# Side-chain substitutions in a minibinder for an RNA polymerase alpha subunit domain protein

A histidine stands on one helix of the target, offering a ring that can both pack and hydrogen-bond amid a row of hydrophobic side chains. The target is an RNA polymerase alpha subunit C-terminal domain-containing protein from Sphingobacteriaceae, and the binder was a helical miniprotein of 90 residues. All structures and effects on binding described here were computed, with each call resting on how a structure prediction model scored the interface.

Target sequence: MDMISHEEYLEALKKVKLFHLQLEKEIVKVKITDSNAAGKGILELLAQNASNRLFHAVKYFLELETSYRKIPYPSAEDVPVIFFTEEYTIKQLKPVRNLGNSTLVLLNSILRNAGYSTLREF

Starting binder sequence: SNLSPEEIARKLLRYVRKGDKEKLKKFIKKAFKEDPKELAKAVKIIIKRVKKNPGNVKLLRYAWKIVKAISEISAENPEKAMEFYKEFNQ

Predicted starting complex, target first:
């Protein structure tokens, strides 16, 4: 292995981080905002069928998920129902603020009544 | 023997679909060390499929997980990461 200077190492790390963001942007460039491509949004469903408390609990959670780039959507409003039910489980959501057991039962009933899969336990 | 970009893409998608995070990480580490340019070509194949199938939420989810795993591993070896990203941007 060739020895490189501290400066060369820091420059390589900077470039890797920039390329990282470029790679993520290539996935996000898929027209996620084309609402017809991925179906109904989870927040749209909840706005129509949930209490304000349930709606805002899910919205706040998804705002954190998107802001930390944990999922490939630029905003919470872009997240489809099908992505939400594939990505998250009851175990993952239970510890989330305002998403305890009784709230998740309501969420699952809304999903089921609208014809979607419910959240998996694990 | 050396895997083609298509074979690498298939394995990446298989490991992430099965939820096998440890096999995914091990495979990415090996591919990164042995042939980062072929790994880059494989990721290009996956992204191209995502772009051709914008309603395929599962494929989008899998691609994102693969990219995040590559991100985590690339930080461990900037020189190999640069080979990967140089090919990716061609």
């Amino acid at each position: 292995m060739d020895m490189i200077s501290h400066e060369e190492y820091l420059e390589a790390l900077k470039k890797v981080k920039l390329f990282h963001l470029q790679l993520e942007k290539e996935i996000v460039k898929v027209k996620i905002t084309d609402s017809n491509a991925a179906g109904k949004g989870i927040l749209e469903l909840l706005a129509q069928n949930a209490s304000n408390r349930l709606f805002h609990a899910v919205k706040y959670f998804l705002e954190l998920e998107t802001s930390y780039r944990k999922i490939p959507y630029p905003s919470a409003e872009d997240v489809p129902v099908i992505f939400f039910t594939e990505e998250y489980t009851i175990k993952q959501l239970k510890p989330v603020r305002n998403l305890g057991n009784s709230t998740l039962v309501l969420l699952n009933s809304i999903l089921r009544n609208a014809g979607y899969s419910t959240l998996r336990e694990f | 023997s050396n895997l083609s970009p298509e074979e690498i893409a298939r394995k990446l998608l298989r490991y992430v679909r099965k939820g096998d995070k440890e096999k995914l990480k091990k495979f990415i580490k090996k591919a990164f060390k042995e042939d980062p340019k072929e790994l880059a070509k494989a990721v290009k194949i996956i992204i191209k499929r995502v772009k051709k199938n914008p309603g395929n939420v599962k494929l989008l989810r899998y691609a994102w997980k693969i990219v995040k795993a590559i991100s985590e591993i690339s930080a461990e070896n900037p020189e190999k990461a640069m080979e990967f990203y140089k090919e990716f941007n061609q």

The binder's fourth and fifth helices made most of the contacts, along the target helix bearing that histidine, H20, the target loop from R69 to Y73, and the target's acidic pair E86 and E87. Every substitution was made in the binder, and each variant was compared with the working design, the best obtained up to that point.

## V57F

Binder V57, on the fourth helix, packed against target A38, I82 and F83. With phenylalanine there, the variant was far inferior by the score. The ring kept those partners and reached target P80, but binder L60 lost target Y73. The extra bulk probably disturbed the packing nearby.

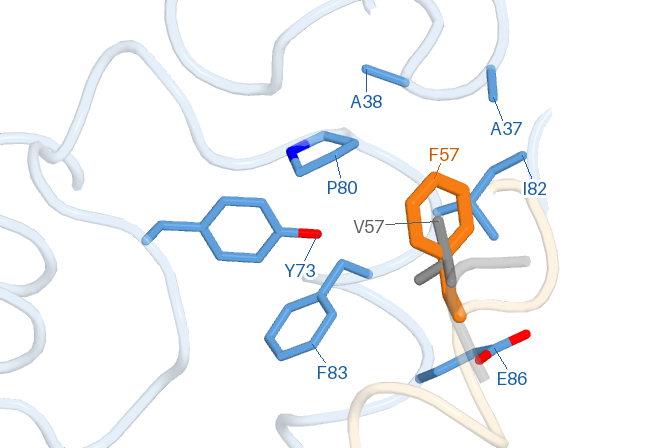
V57F beside target A38, P80, I82 and F83, with the old side chain in gray, the new one in orange and target residues in blue. Throughout, dashed lines are the polar contacts of just the one model drawn; the text counts only contacts that most of the models share.

## F88Y

Near the end of the fifth helix, binder F88 rested on target L23. The tyrosine variant proved superior by the score and became the working design. Y88 retained L23, packed on target E26 and hydrogen-bonded to it. The hydroxyl likely paid off by adding a polar partner without sacrificing the ring's hydrophobic contact.

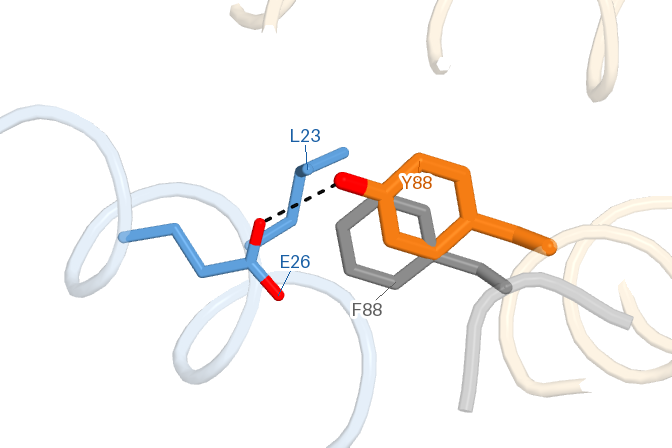
F88Y with target L23 and E26.

## S71T

Binder S71, on the fourth helix, lay against target H20 and hydrogen-bonded to it. By the score, threonine was inferior. T71 still touched the histidine but lost the bond, while binder S74 formed one. Threonine's added methyl may have kept its hydroxyl from the position that serine could adopt.

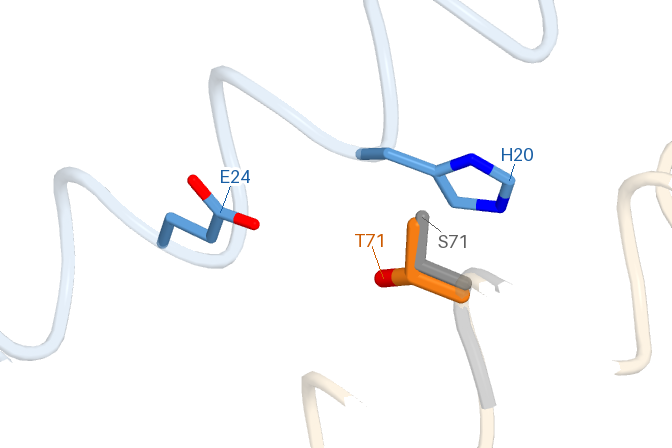
S71T with target H20 and E24.

## V57Q and W64F

These substitutions altered binder V57, which lay on target A38, I82 and F83, and binder W64, which lay between target E24, I27 and V28 and the R69 to P72 stretch, bonding to the backbone of K70. The score placed the variant far below the working design. Q57 traded its packing for a hydrogen bond to target Y73, and F64 lost V28 and the backbone bond, since phenylalanine has no ring NH to donate. Either loss could have been responsible.

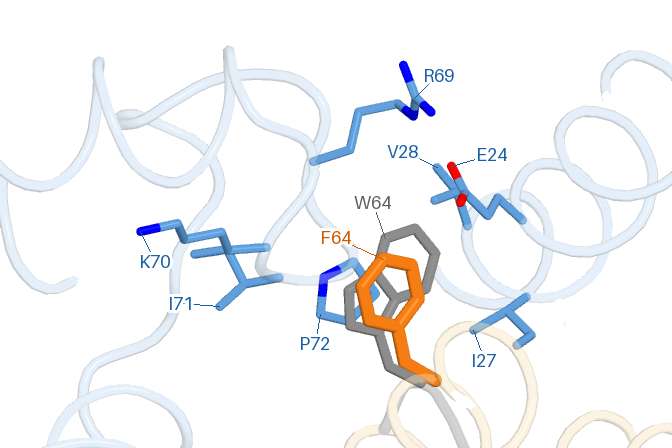
W64F with target E24, I27, V28 and R69 to P72.

## K58E and R61E

Binder K58 formed a salt bridge with target E86, while binder R61 packed on target F83, E86 and E87 and paired with the charge of E87. Making both glutamate gave a markedly inferior score, and the binder could no longer be placed with confidence. Repulsion from the target's two carboxylates was the likely cause, although the share of each substitution was unknown.

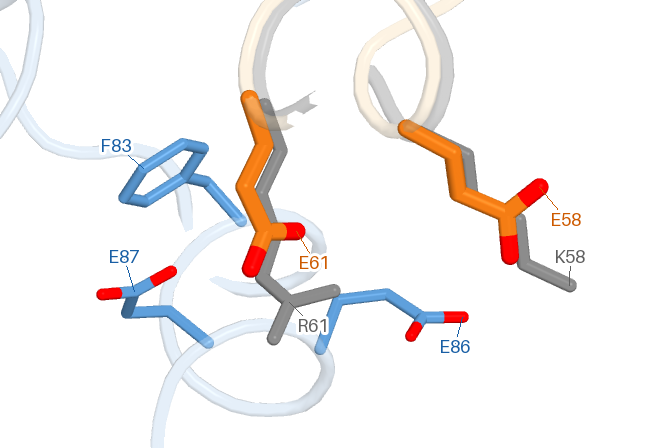
K58E and R61E with target F83, E86 and E87.

## V50L and R61L

On the third helix, binder V50 touched target V30, and on the fourth, R61 bonded to the backbone of target E86 and bridged to E87. The double leucine variant was inferior by the score. L50 still met V30, and L61 still packed on target F83, E86 and E87, but without the polar bonds. Their loss was a plausible cost, though the two changes were not separated.

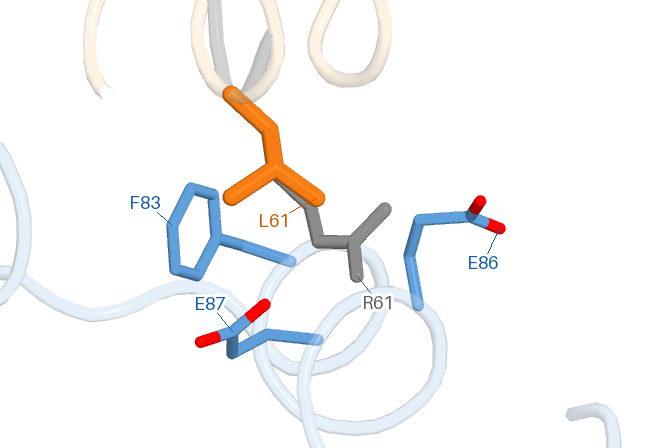
R61L with target F83, E86 and E87.

## P78L

Binder P78, at the start of the fifth helix, sat on target Y9, A12 and L13. Leucine was about equivalent by the score, so proline stayed. L78 kept all three partners and added target V16, suggesting that this patch had room for a larger hydrophobic group but little to offer in return.

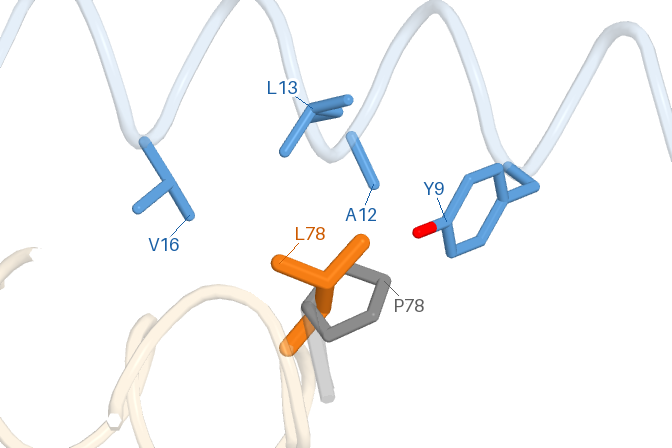
P78L with target Y9, A12, L13 and V16.

## K65D

Binder K65 reached from the fourth helix to form a salt bridge with target E87. Aspartate in its place yielded an inferior score. D65 made no lasting contact with the target, and binder R61 lost its hold on target E86. A short acidic side chain could not replace the bridge and may have unsettled the neighbouring charge pairs.

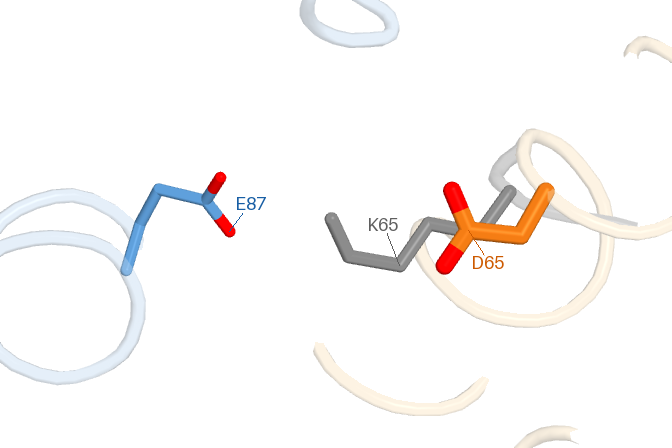
K65D with target E87.

## P54V and L60A

Binder P54, in the loop before the fourth helix, touched target D34, and binder L60 packed on target I27, P72 and Y73. With valine and alanine at these positions, the variant was greatly inferior by the score. No reliable bound arrangement emerged. Shortening L60 could have left a hydrophobic gap, and removing proline could have loosened the loop, but neither was tested alone.

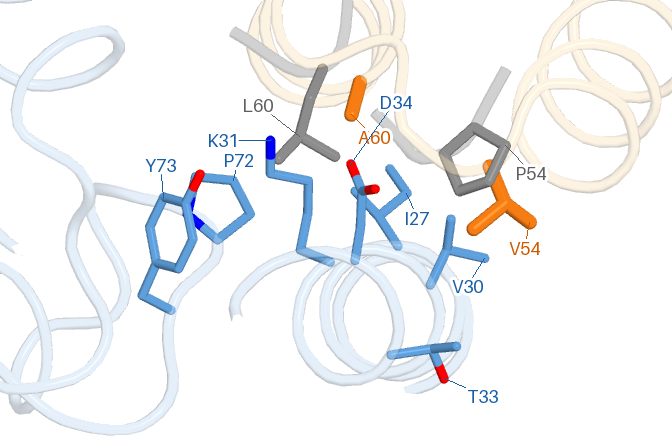
P54V and L60A with target I27, D34, P72 and Y73.

## K58Y and A63H

Both substitutions fell on the binder's fourth helix, where K58 paired with target E86 and A63 only grazed target I27. The resulting score was inferior by a wide margin. Y58 packed on target I82 and E86 without a salt bridge, H63 pressed on I27, and binder V50 lost target V30. Lost charge, crowding by the histidine, or both may have outweighed the new packing.

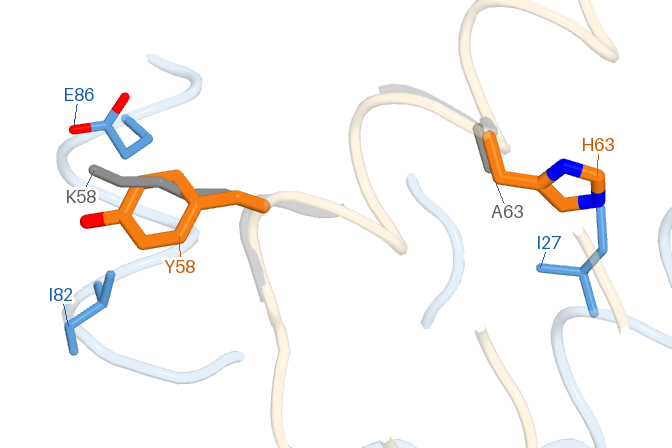
K58Y and A63H with target I27, I82 and E86.

## K29R and V50L

Binder K29, on the second helix, had no persistent target contact, whereas V50 packed on target V30. This variant was superior by the score, and both substitutions entered the working design alongside F88Y. R29 also stayed clear of the target, and L50 only brushed target I27 and V30. Elsewhere, binder I47 and K51 gained packing on target E26 and binder V57 on target E86, while some other contacts disappeared. A small resettling of the helices may have helped, but the contacts did not single out either substitution.

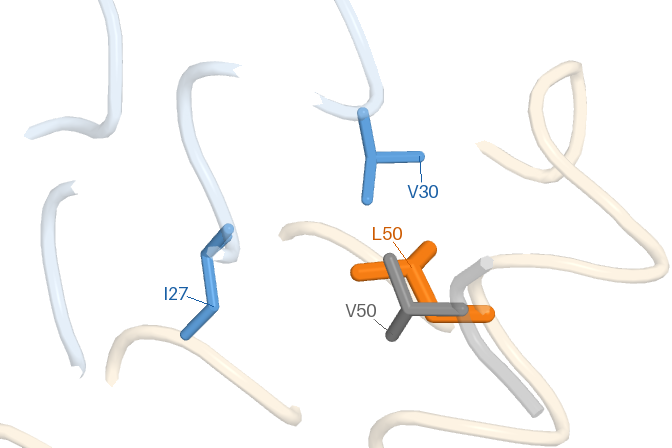
V50L with target I27 and V30.

## M82L

Binder M82, on the fifth helix, covered target K15, V16 and F19. The score rated leucine about equal, and methionine was retained. L82 held the same partners and added target A12, so either medium-sized aliphatic side chain appeared to suit this surface.

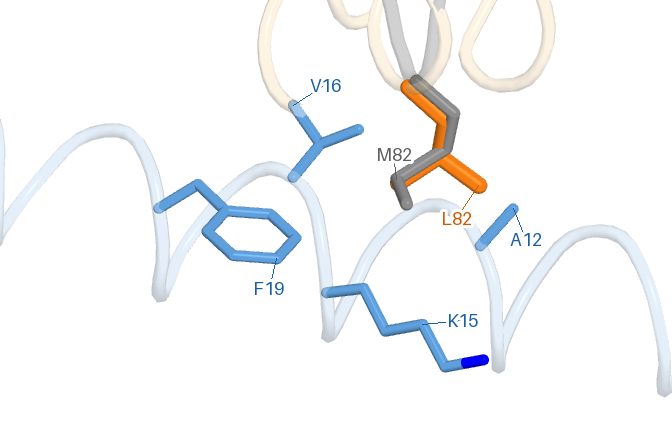
M82L with target A12, K15, V16 and F19.

## V67M

From the fourth helix, binder V67 packed on target H20, L23 and I27, with a backbone hydrogen bond to H20. Methionine was inferior by the score. M67 preserved these contacts and extended to target E24, while binder Y85 exchanged target L23 for V16. The longer, more flexible chain may have displaced its neighbours where compact valine already fitted.

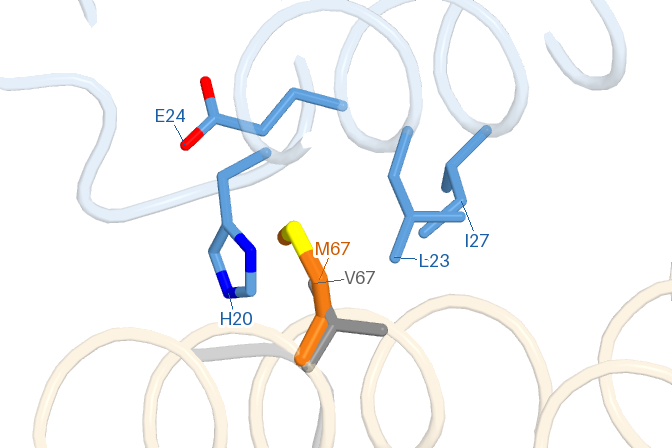
V67M with target H20, L23, E24 and I27.

## L12A and N89D

Binder L12, on the first helix, made no regular contact with the target, and binder N89, near the C-terminus, scarcely reached target F19. Together the substitutions were inferior by the score. Neither new residue engaged the target, so the contacts explained little. Weaker packing within the binder or the added negative charge might have contributed.

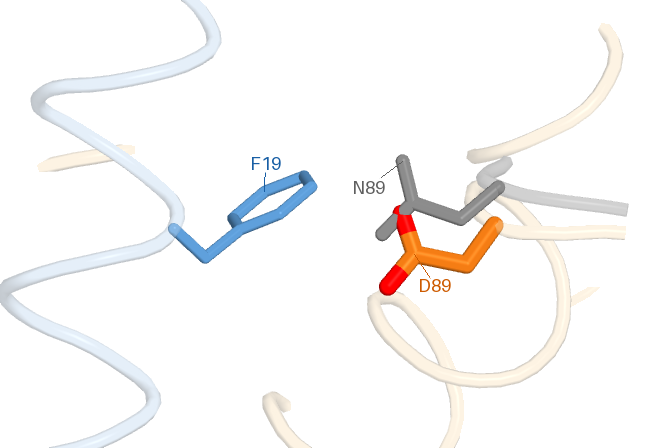
N89D with target F19.

## E79D

Binder E79, early in the fifth helix, lay near the like charge of target D2. Shortening it to aspartate left the score essentially level, and the substitution was not kept. D79 no longer approached D2, which suggested that this peripheral repulsion had cost little.

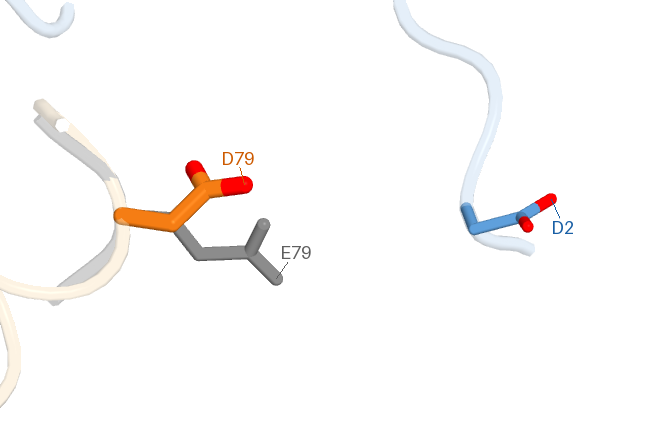
E79D with target D2.

## A81I and M82F

These adjacent binder residues shared target V16, with M82 also touching target K15 and F19. Enlarging both produced a variant inferior by the score. I81 added F19, but F82 abandoned all of methionine's partners for target A12, which binder P78 lost. The combined bulk probably spoiled the seating of the fifth helix.

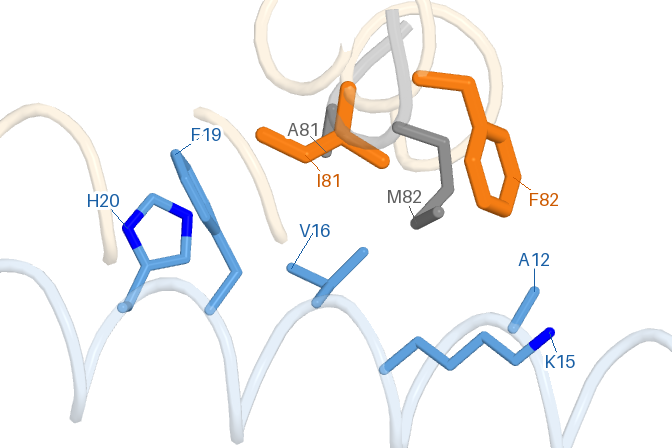
A81I and M82F with target A12, K15, V16 and F19.

## L50V and K68Q

Binder L50 lightly touched target I27 and V30, while binder K68 bridged to target E24 and bonded to the backbone of target R69, close to that residue's positive charge. Restoring valine and introducing glutamine gave an inferior score. V50 packed on V30, and binder I47 and K51 lost their packing on target E26. Q68 kept the backbone bond and gained one to target H20, but gave up the salt bridge. Either the reversion or the missing charge could have accounted for the decline.

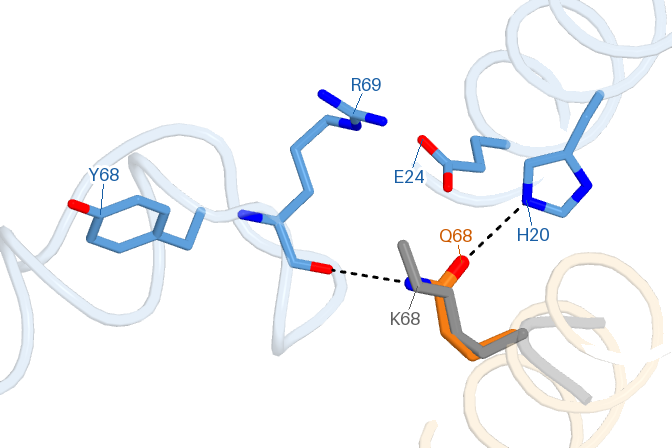
K68Q with target H20, E24 and R69.

## K58R

In the working design, binder K58 packed against target E86. Arginine was comparable by the score and was not adopted. R58 formed a salt bridge with E86, while binder V57 lost that residue and binder L60 lost target F83. The gain and losses may have offset one another.

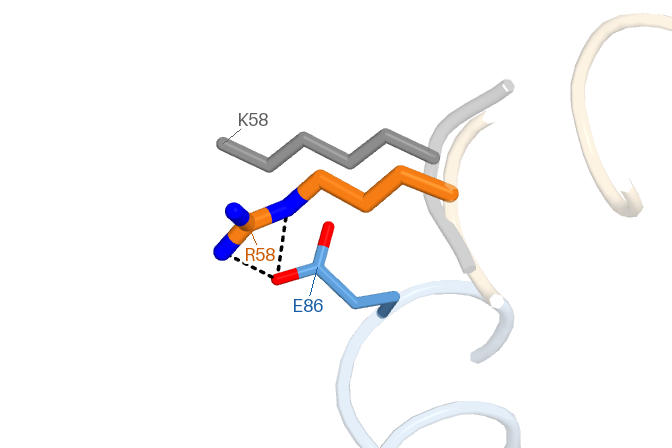
K58R with target E86.

## The final design

The best design overall carried K29R, V50L and F88Y. It was superior to the starting binder by the score, and its interface was predicted with confidence.

Final binder sequence: SNLSPEEIARKLLRYVRKGDKEKLKKFIRKAFKEDPKELAKAVKIIIKRLKKNPGNVKLLRYAWKIVKAISEISAENPEKAMEFYKEYNQ

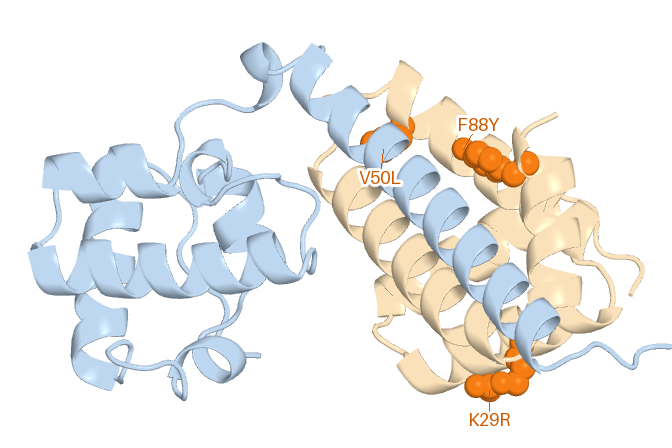
The final complex, with the target in pale blue, the binder in pale orange and the side chains that differ from the start as orange spheres.

## What the target wants from a binder

The predictions favored a closely fitted hydrophobic core on the binder's fourth helix: valine at 57 against target I82 and F83, and valine at 67 against target H20, L23 and I27. They also supported keeping L60 by target P72 and W64 against the target's R69 to P72 loop, although these two were changed only in combination. Around that core, they favored positive side chains at binder 58, 61 and 65 facing target E86 and E87 and, less certainly, at 68 facing target E24.

Well-placed hydroxyls were also preferred, with serine at binder 71 for target H20 and tyrosine at 88 for target L23 and E26. The fifth helix accepted proline or leucine at 78 and methionine or leucine at 82, and leucine at 50 was favored when accompanied by arginine at 29. The predictions argued against acidic residues opposite the target's glutamate pair, larger side chains at binder 57 or 67, and enlarging 81 and 82 together. Additional contacts alone were no assurance of stronger predicted binding.